The starting design was a 74-residue minibinder that lay against a SPOR domain-containing protein from Calditerricola satsumensis, mainly through its first and third helices.

Target: MFQTREAAERMRQTLAARGVPAVLVEGTPLRLLVGVAPDRDSARNLATALRAQNVETYVPRDGLVWPGVKAEGDAGWTRFLETGDRLFDRLARVPPSALEGGQDVLPPKQEIEALHRSLLEAGQPLAVGDGPREKRARAMMNALTQAVTAVRQYAANPHPGYVWVAEQGLLQYAVLRAASSP

Starting binder: SEKHFRDFKKFVLKQIETYLEQVELMEEKGEGDPEYVDYLKYYAKEFIEAAENAKSESDLYKVMYAFNQFLATN

A model of the two together, with the target as the first chain:
């Protein structure tokens, strides 16, 4: 919880220097999120790994609330969100699992490549222009692309830095996904 | 190790370069405001330069995560 944007940004940069994910969420107060997971057990594993790096964290009782995939009111956005949510779901267990013990079941490469391709095909028409909806679609595609490519790189070379980069992308998607609800 | 650092730098550069390619495709198709497209290209190139000049893994994380924040707000 932060009283000024300058203090929140300073903390974000400090966390980034250590590889720790950090996404600033507008509000009163400003919040800095440091991880996302698909369930509470995975979230606690992630929080434990962060606390081991001296990052004070807690797991909120309520997760981020995502609007339904039809909330944007048109078929193009519905298809985009359905694909993005599926891709997120396939990837979201990877960082908590990798940090827990290094033994993880990576999602099938062909499935992830197909979902990513579908995401880009659905999202590219939505991402044209400089309006808030277009910027959000572009940011969501790029966030998931980062997660996909980081997981792929982790599969080839299991360096923990790729796990953190993947988590940053997933966290960014989750924040963008939730932010459209107002 | 030095090999990991070079590989991680290449990974970070690829993420930003992929975005720049998206922006260049927008420009090629005549989509979006030309001034906005130029703005996006300028900052993508700034992030590429910062990644190329990075001297540590910490620098690379800072570039990657600042780029993510840029995308979310622009």
């Amino acid at each position: 919880m932060f009283q000024t944007r300058e203090a929140a940004e300073r903390m974000r940069q400090t966390l980034a220097a250590r590889g720790v994910p950090a996404v600033l969420v507008e509000g009163t107060p400003l919040r800095l999120l440091v991880g996302v997971a698909p369930d509470r057990d995975s979230a606690r594993n992630l929080a434990t790994a962060l606390r081991a790096q001296n990052v004070e964290t807690y797991v909120p009782r309520d997760g981020l609330v995502w609007p339904g995939v039809k909330a944007e009111g048109d078929a193009g956005w519905t298809r985009f969100l359905e694909t993005g949510d599926r891709l997120f779901d396939r990837l979201a267990r990877v960082p908590p699992s990798a940090l827990e013990g290094g033994q993880d079941v990576l999602p099938p490469k062909q499935e992830i490549e197909a979902l990513h391709r579908s995401l880009l095909e659905a999202g590219q028409p939505l991402a044209v222009g400089d309006g808030p909806r277009e910027k959000r679609a572009r940011a969501m595609m790029n966030a998931l692309t980062q997660a996909v490519t980081a997981v792929r790189q982790y599969a080839a070379n299991p360096h923990p830095g790729y796990v953190w980069v993947a988590e940053q992308g997933l966290l960014q998607y989750a924040v963008l996904r939730a932010a459209s609800s107002p | 190790s030095e090999k990991h650092f070079r590989d991680f730098k290449k990974f970070v550069l690829k993420q930003i370069e992929t975005y720049l390619e998206q922006v260049e495709l927008m420009e090629e198709k005549g989509e979006g405001d030309p001034e906005y497209v130029d703005y996006l290209k300028y900052y993508a190139k700034e992030f590429i330069e910062a990644a190329e000049n990075a001297k540590s893994e910490s620098d690379l994380y800072k570039v990657m995560y600042a780029f993510n924040q840029f995308l979310a707000t622009n």

In binder helix 1, F8 and F11 rested on target Y162 and V165. In helix 3, Y61 and Y65 covered the area around target G19. All structures and effects here came from computational prediction, and none was confirmed by experiment. Each mutant was compared with the reference, the best design up to that point.

A to L at position 66 scored below the starting design and was dropped. Neither side chain at this helix 3 site touched the target consistently, so the contacts left the loss unexplained.

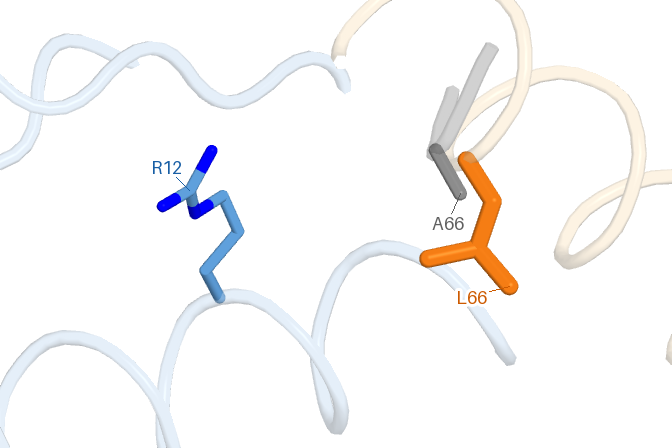
A to L at position 66 near target R12, with the old side chain gray, the new one orange and target residues blue. The close-ups each come from a single predicted structure, whose polar contacts are dashed; the text counts only contacts that most of the models share.

Q to R at position 15, together with Y to F at position 61, was favored by the calculation and became the reference. Binder Q15 had hydrogen-bonded to target T149, whereas the longer R15 bonded to the backbone of N142 and lay along T145 and Q146. Without its hydroxyl, the ring at 61 kept target G19 and G161 and traded R18 for the hydrophobic V165. Neither swap could be credited alone.

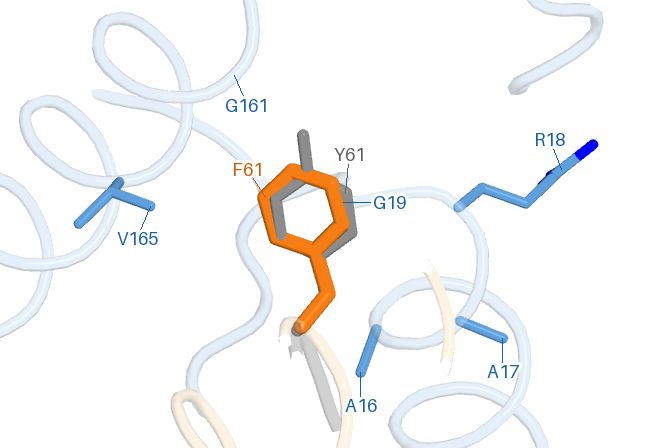
Y to F at position 61, with target R18, G19, G161 and V165.

F to W at position 11 was computed to be unfavorable. The larger ring met the same target residues: T149, A150, Q153, Y162 and V165. However, binder M64 left target Q146, and Y65 lost its hydrogen bond to the G19 backbone, suggesting that the extra bulk disturbed the seating of helix 3.

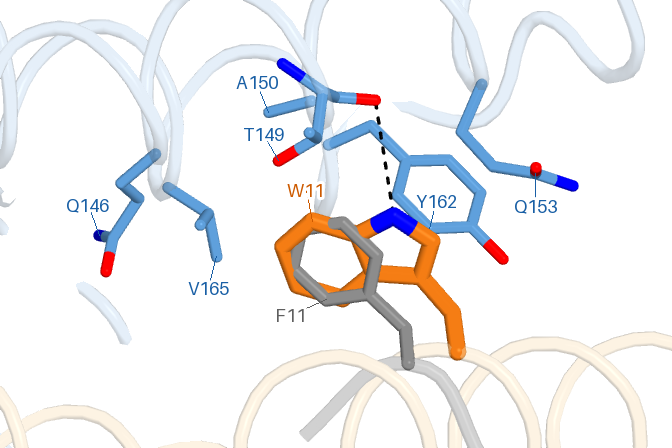
F to W at position 11, with target T149, A150, Q153, Y162 and V165.

Y to R at position 65 scored below the reference. The tyrosine had touched target A16, G19, V165 and Q168 while hydrogen-bonding to the backbone of G19 and to W164. Arginine found new bonds to Q168 and the V20 backbone but gave up G19, W164 and V165. A flexible, charged chain was probably a poor substitute for a flat ring with a polar tip.

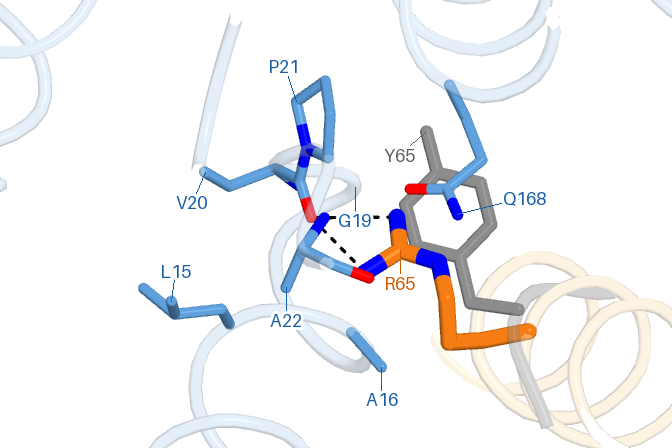
Y to R at position 65, with target A16, G19, V20, P21 and Q168.

E to D at position 31 scored level with the reference, which stayed in place. The shorter loop side chain kept its negative charge and only grazed target V128, so the glutamate's contact there appeared to be worth little.

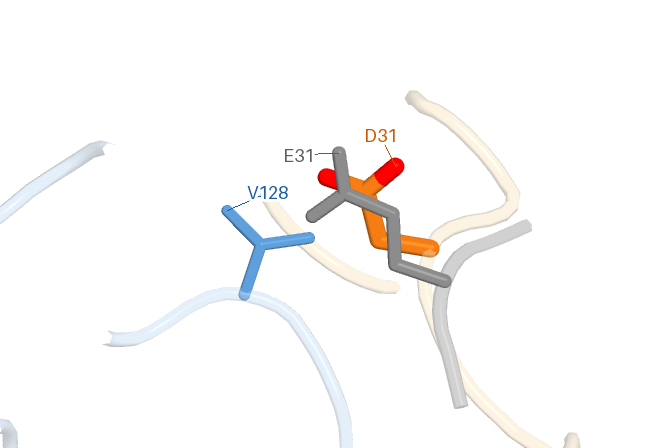
E to D at position 31, with target V128.

Y to G at position 36 made no appreciable difference to the calculation and was not kept. This helix 2 tyrosine had leaned on target D130 and K135 and hydrogen-bonded to R138, and glycine retained none of that. Either those contacts contributed little or new ones along helix 3 made up for them.

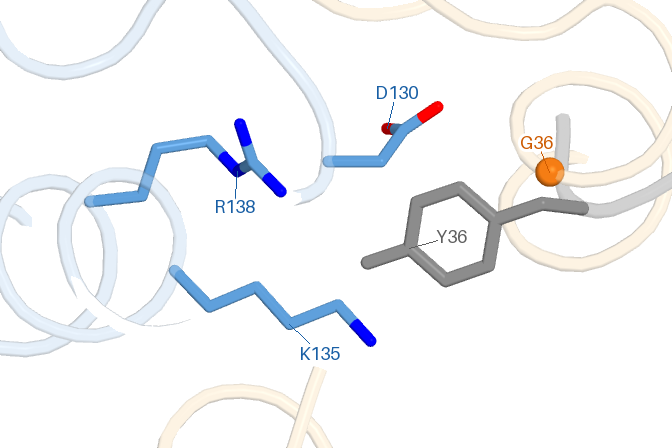
Y to G at position 36, with target D130, K135 and R138.

F to N at position 11 was strongly disfavored by the calculation. The mutant could not be placed reliably on the target. A small polar amide presumably could not cover the largely nonpolar surface that the ring had occupied between target A150, Y162 and V165.

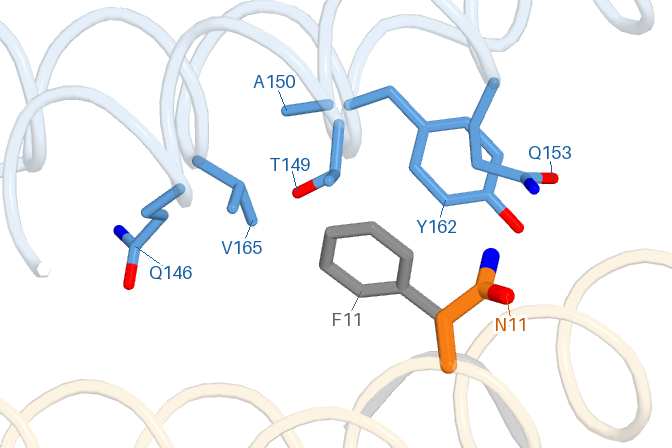
F to N at position 11, overlaid on the earlier design's pose, with target A150, Y162 and V165.

F to L at position 61 gave what was expected to be a weaker binder. Leucine still touched target G19 but missed G161 and V165. Hydrophobicity alone seemed insufficient: glycines leave the backbone exposed, and a broad ring can lie flat across them.

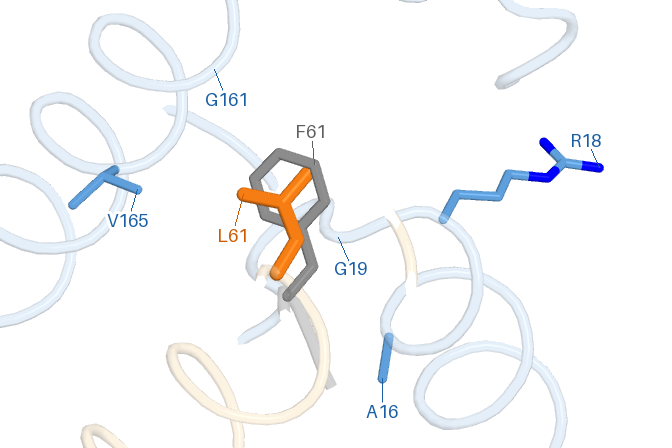
F to L at position 61, with target G19, G161 and V165.

F to N at position 61, combined with K to L at position 62, scored far below the reference. Binder N61 hydrogen-bonded to the backbone of target A17 but lost G161 and V165, and Y65 came away from G19. L62 touched A17 just as the lysine had. The missing ring was a plausible cause, although the two swaps were not separated.

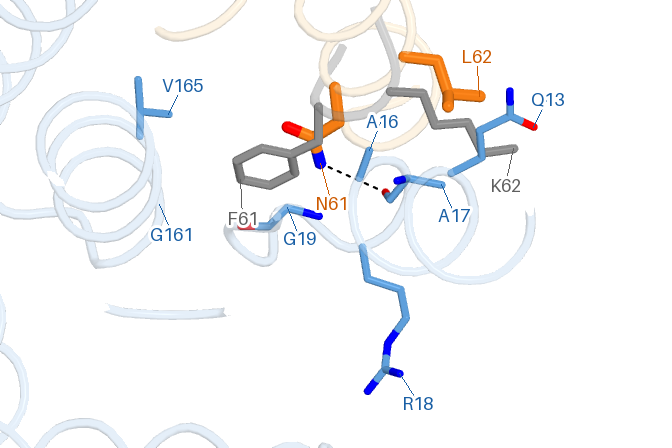
F to N at position 61 and K to L at position 62, with target A17, G19, G161 and V165.

E to Q at position 31 was computed to be favorable and was carried into the reference. Glutamine made no lasting target contact, where glutamate had touched V128. Farther off, binder Q69 gained a hydrogen bond to target R12, and the N74 backbone gained one to R138. Since aspartate had changed nothing, the benefit may have come from removing negative charge from a loop whose D33 already sat near target D130.

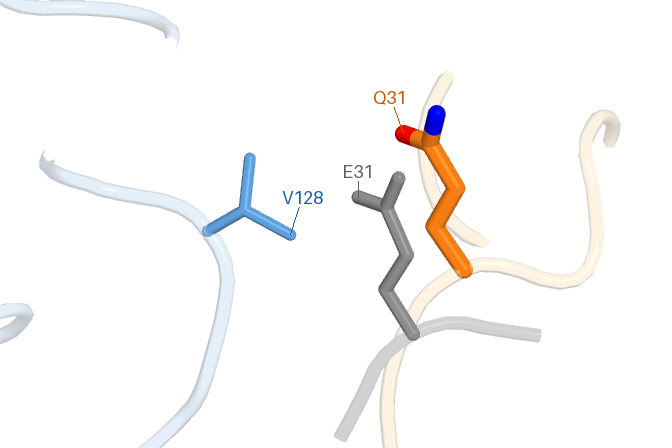
E to Q at position 31, with target V128.

R to Y at position 15 was disfavored by the calculation. Tyrosine reproduced the arginine's contacts with target N142, T145 and Q146 and even added a hydrogen bond to Q146. The contacts therefore did not account for the drop, though the positive charge or flexibility of arginine may have mattered.

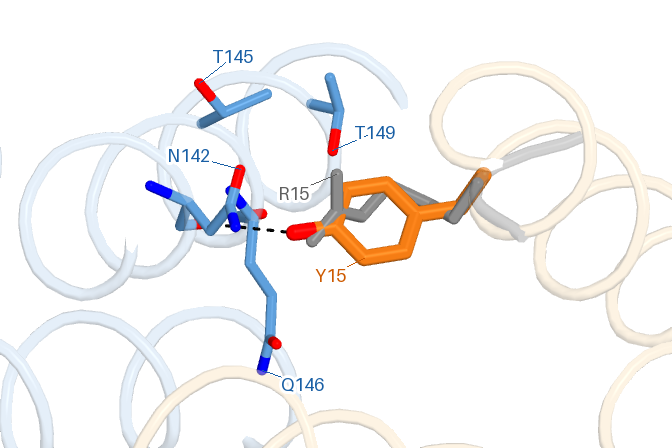
R to Y at position 15, with target N142, T145 and Q146.

F to T at position 61 scored below the reference. The short, branched side chain touched target A16 and G19 but, like leucine and asparagine, fell short of G161 and V165. This strengthened the inference that the position needed a ring to span both stretches of the target.

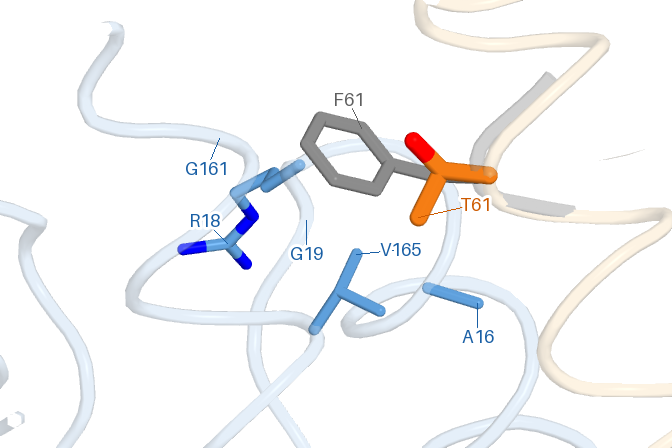
F to T at position 61, with target A16, G19, G161 and V165.

G to L at position 32 scored above the reference and replaced it. Glycine had made no regular contact, whereas leucine settled against target G129. Next door, binder Q31 now touched V128 and formed a backbone-to-backbone hydrogen bond with G129. Leucine probably both added buried surface and restrained the loop, outweighing the lost hydrogen bonds from binder R15 to target N142 and from Y36 to R138.

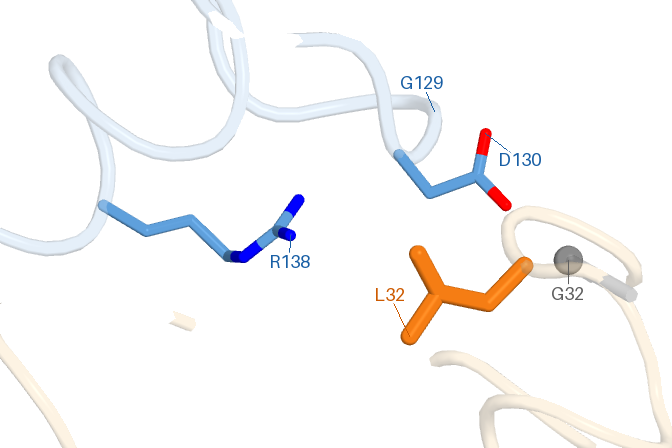
G to L at position 32, with target G129, D130 and R138.

With R to V at position 15, the mutant was expected to be a weaker binder. Arginine had still rested on target Q146, while valine only brushed T149. Lost reach may have contributed, but the tyrosine result indicated that reach alone was not enough.

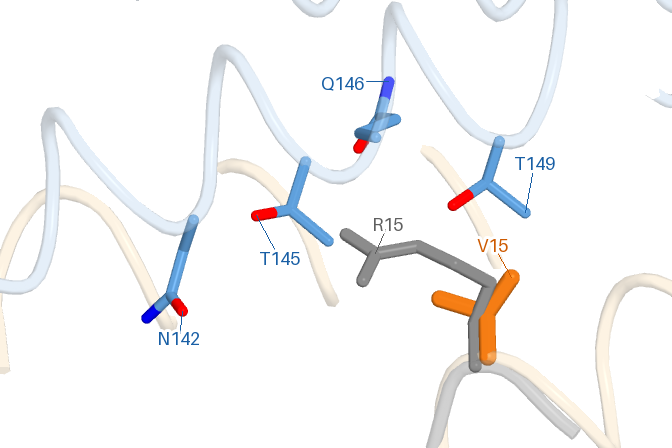
R to V at position 15, with target Q146 and T149.

F to I at position 11 was computed to be highly unfavorable. As with asparagine, no dependable bound arrangement emerged. Isoleucine is hydrophobic, so the site beside target Y162 apparently required the flat shape of an aromatic ring as well.

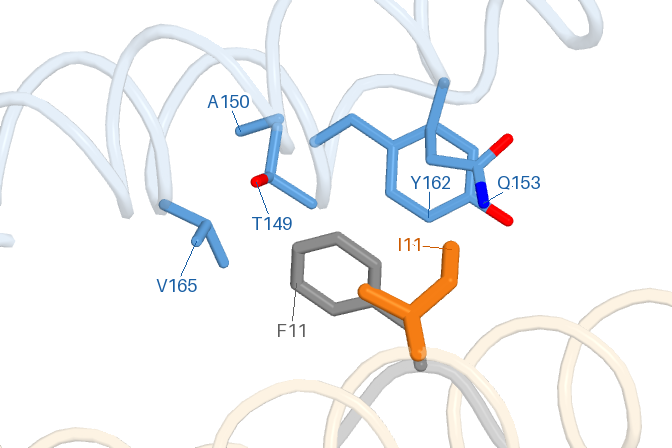
F to I at position 11, overlaid with target T149, A150, Q153, Y162 and V165.

A to W at position 72 scored below the reference. Alanine had touched only target Q172, and tryptophan extended to V23, V175 and L176. Meanwhile, binder Q69 lost its hydrogen bond to target R12. The bulky ring may have shifted the end of helix 3, and the wider contact brought no net benefit.

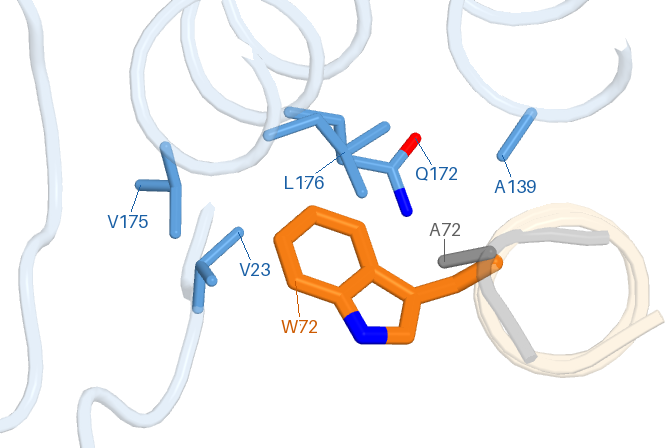
A to W at position 72, with target V23, Q172, V175 and L176.

The best design carried four swaps: Q to R at position 15, E to Q at 31, G to L at 32 and Y to F at 61. It scored far above the start, and its interface was predicted with confidence.

Final binder: SEKHFRDFKKFVLKRIETYLEQVELMEEKGQLDPEYVDYLKYYAKEFIEAAENAKSESDLFKVMYAFNQFLATN

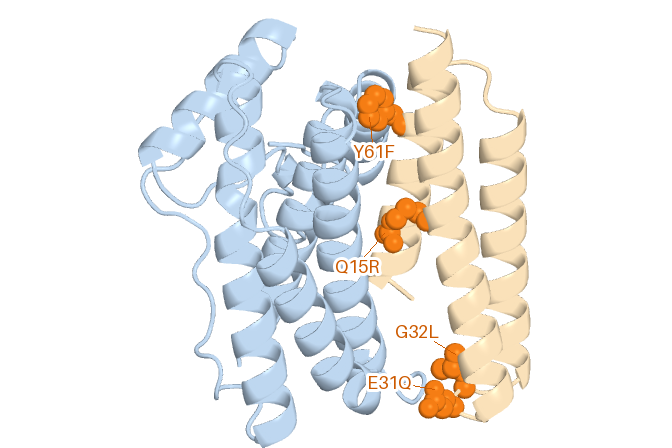
The whole final complex, with the target pale blue, the binder pale orange and side chains that differ from the start as orange spheres.

For this target, the predictions favored a core of aromatic binder residues around target V165. Position 11 was the most sensitive: it called for phenylalanine, with tryptophan worse and asparagine or isoleucine much worse. Position 61 did best with phenylalanine spanning target G19, G161 and V165, and position 65 with tyrosine supplying both a ring and hydrogen bonds.

Around that core, the calculations preferred arginine to tyrosine or valine at binder position 15, beside target Q146. In the binder loop facing target V128 to D130, they favored neutral glutamine at 31 and leucine at 32, while Y36 appeared dispensable. They argued against removing the core rings, keeping an acid at 31, or enlarging the alanines to leucine at 66 or tryptophan at 72.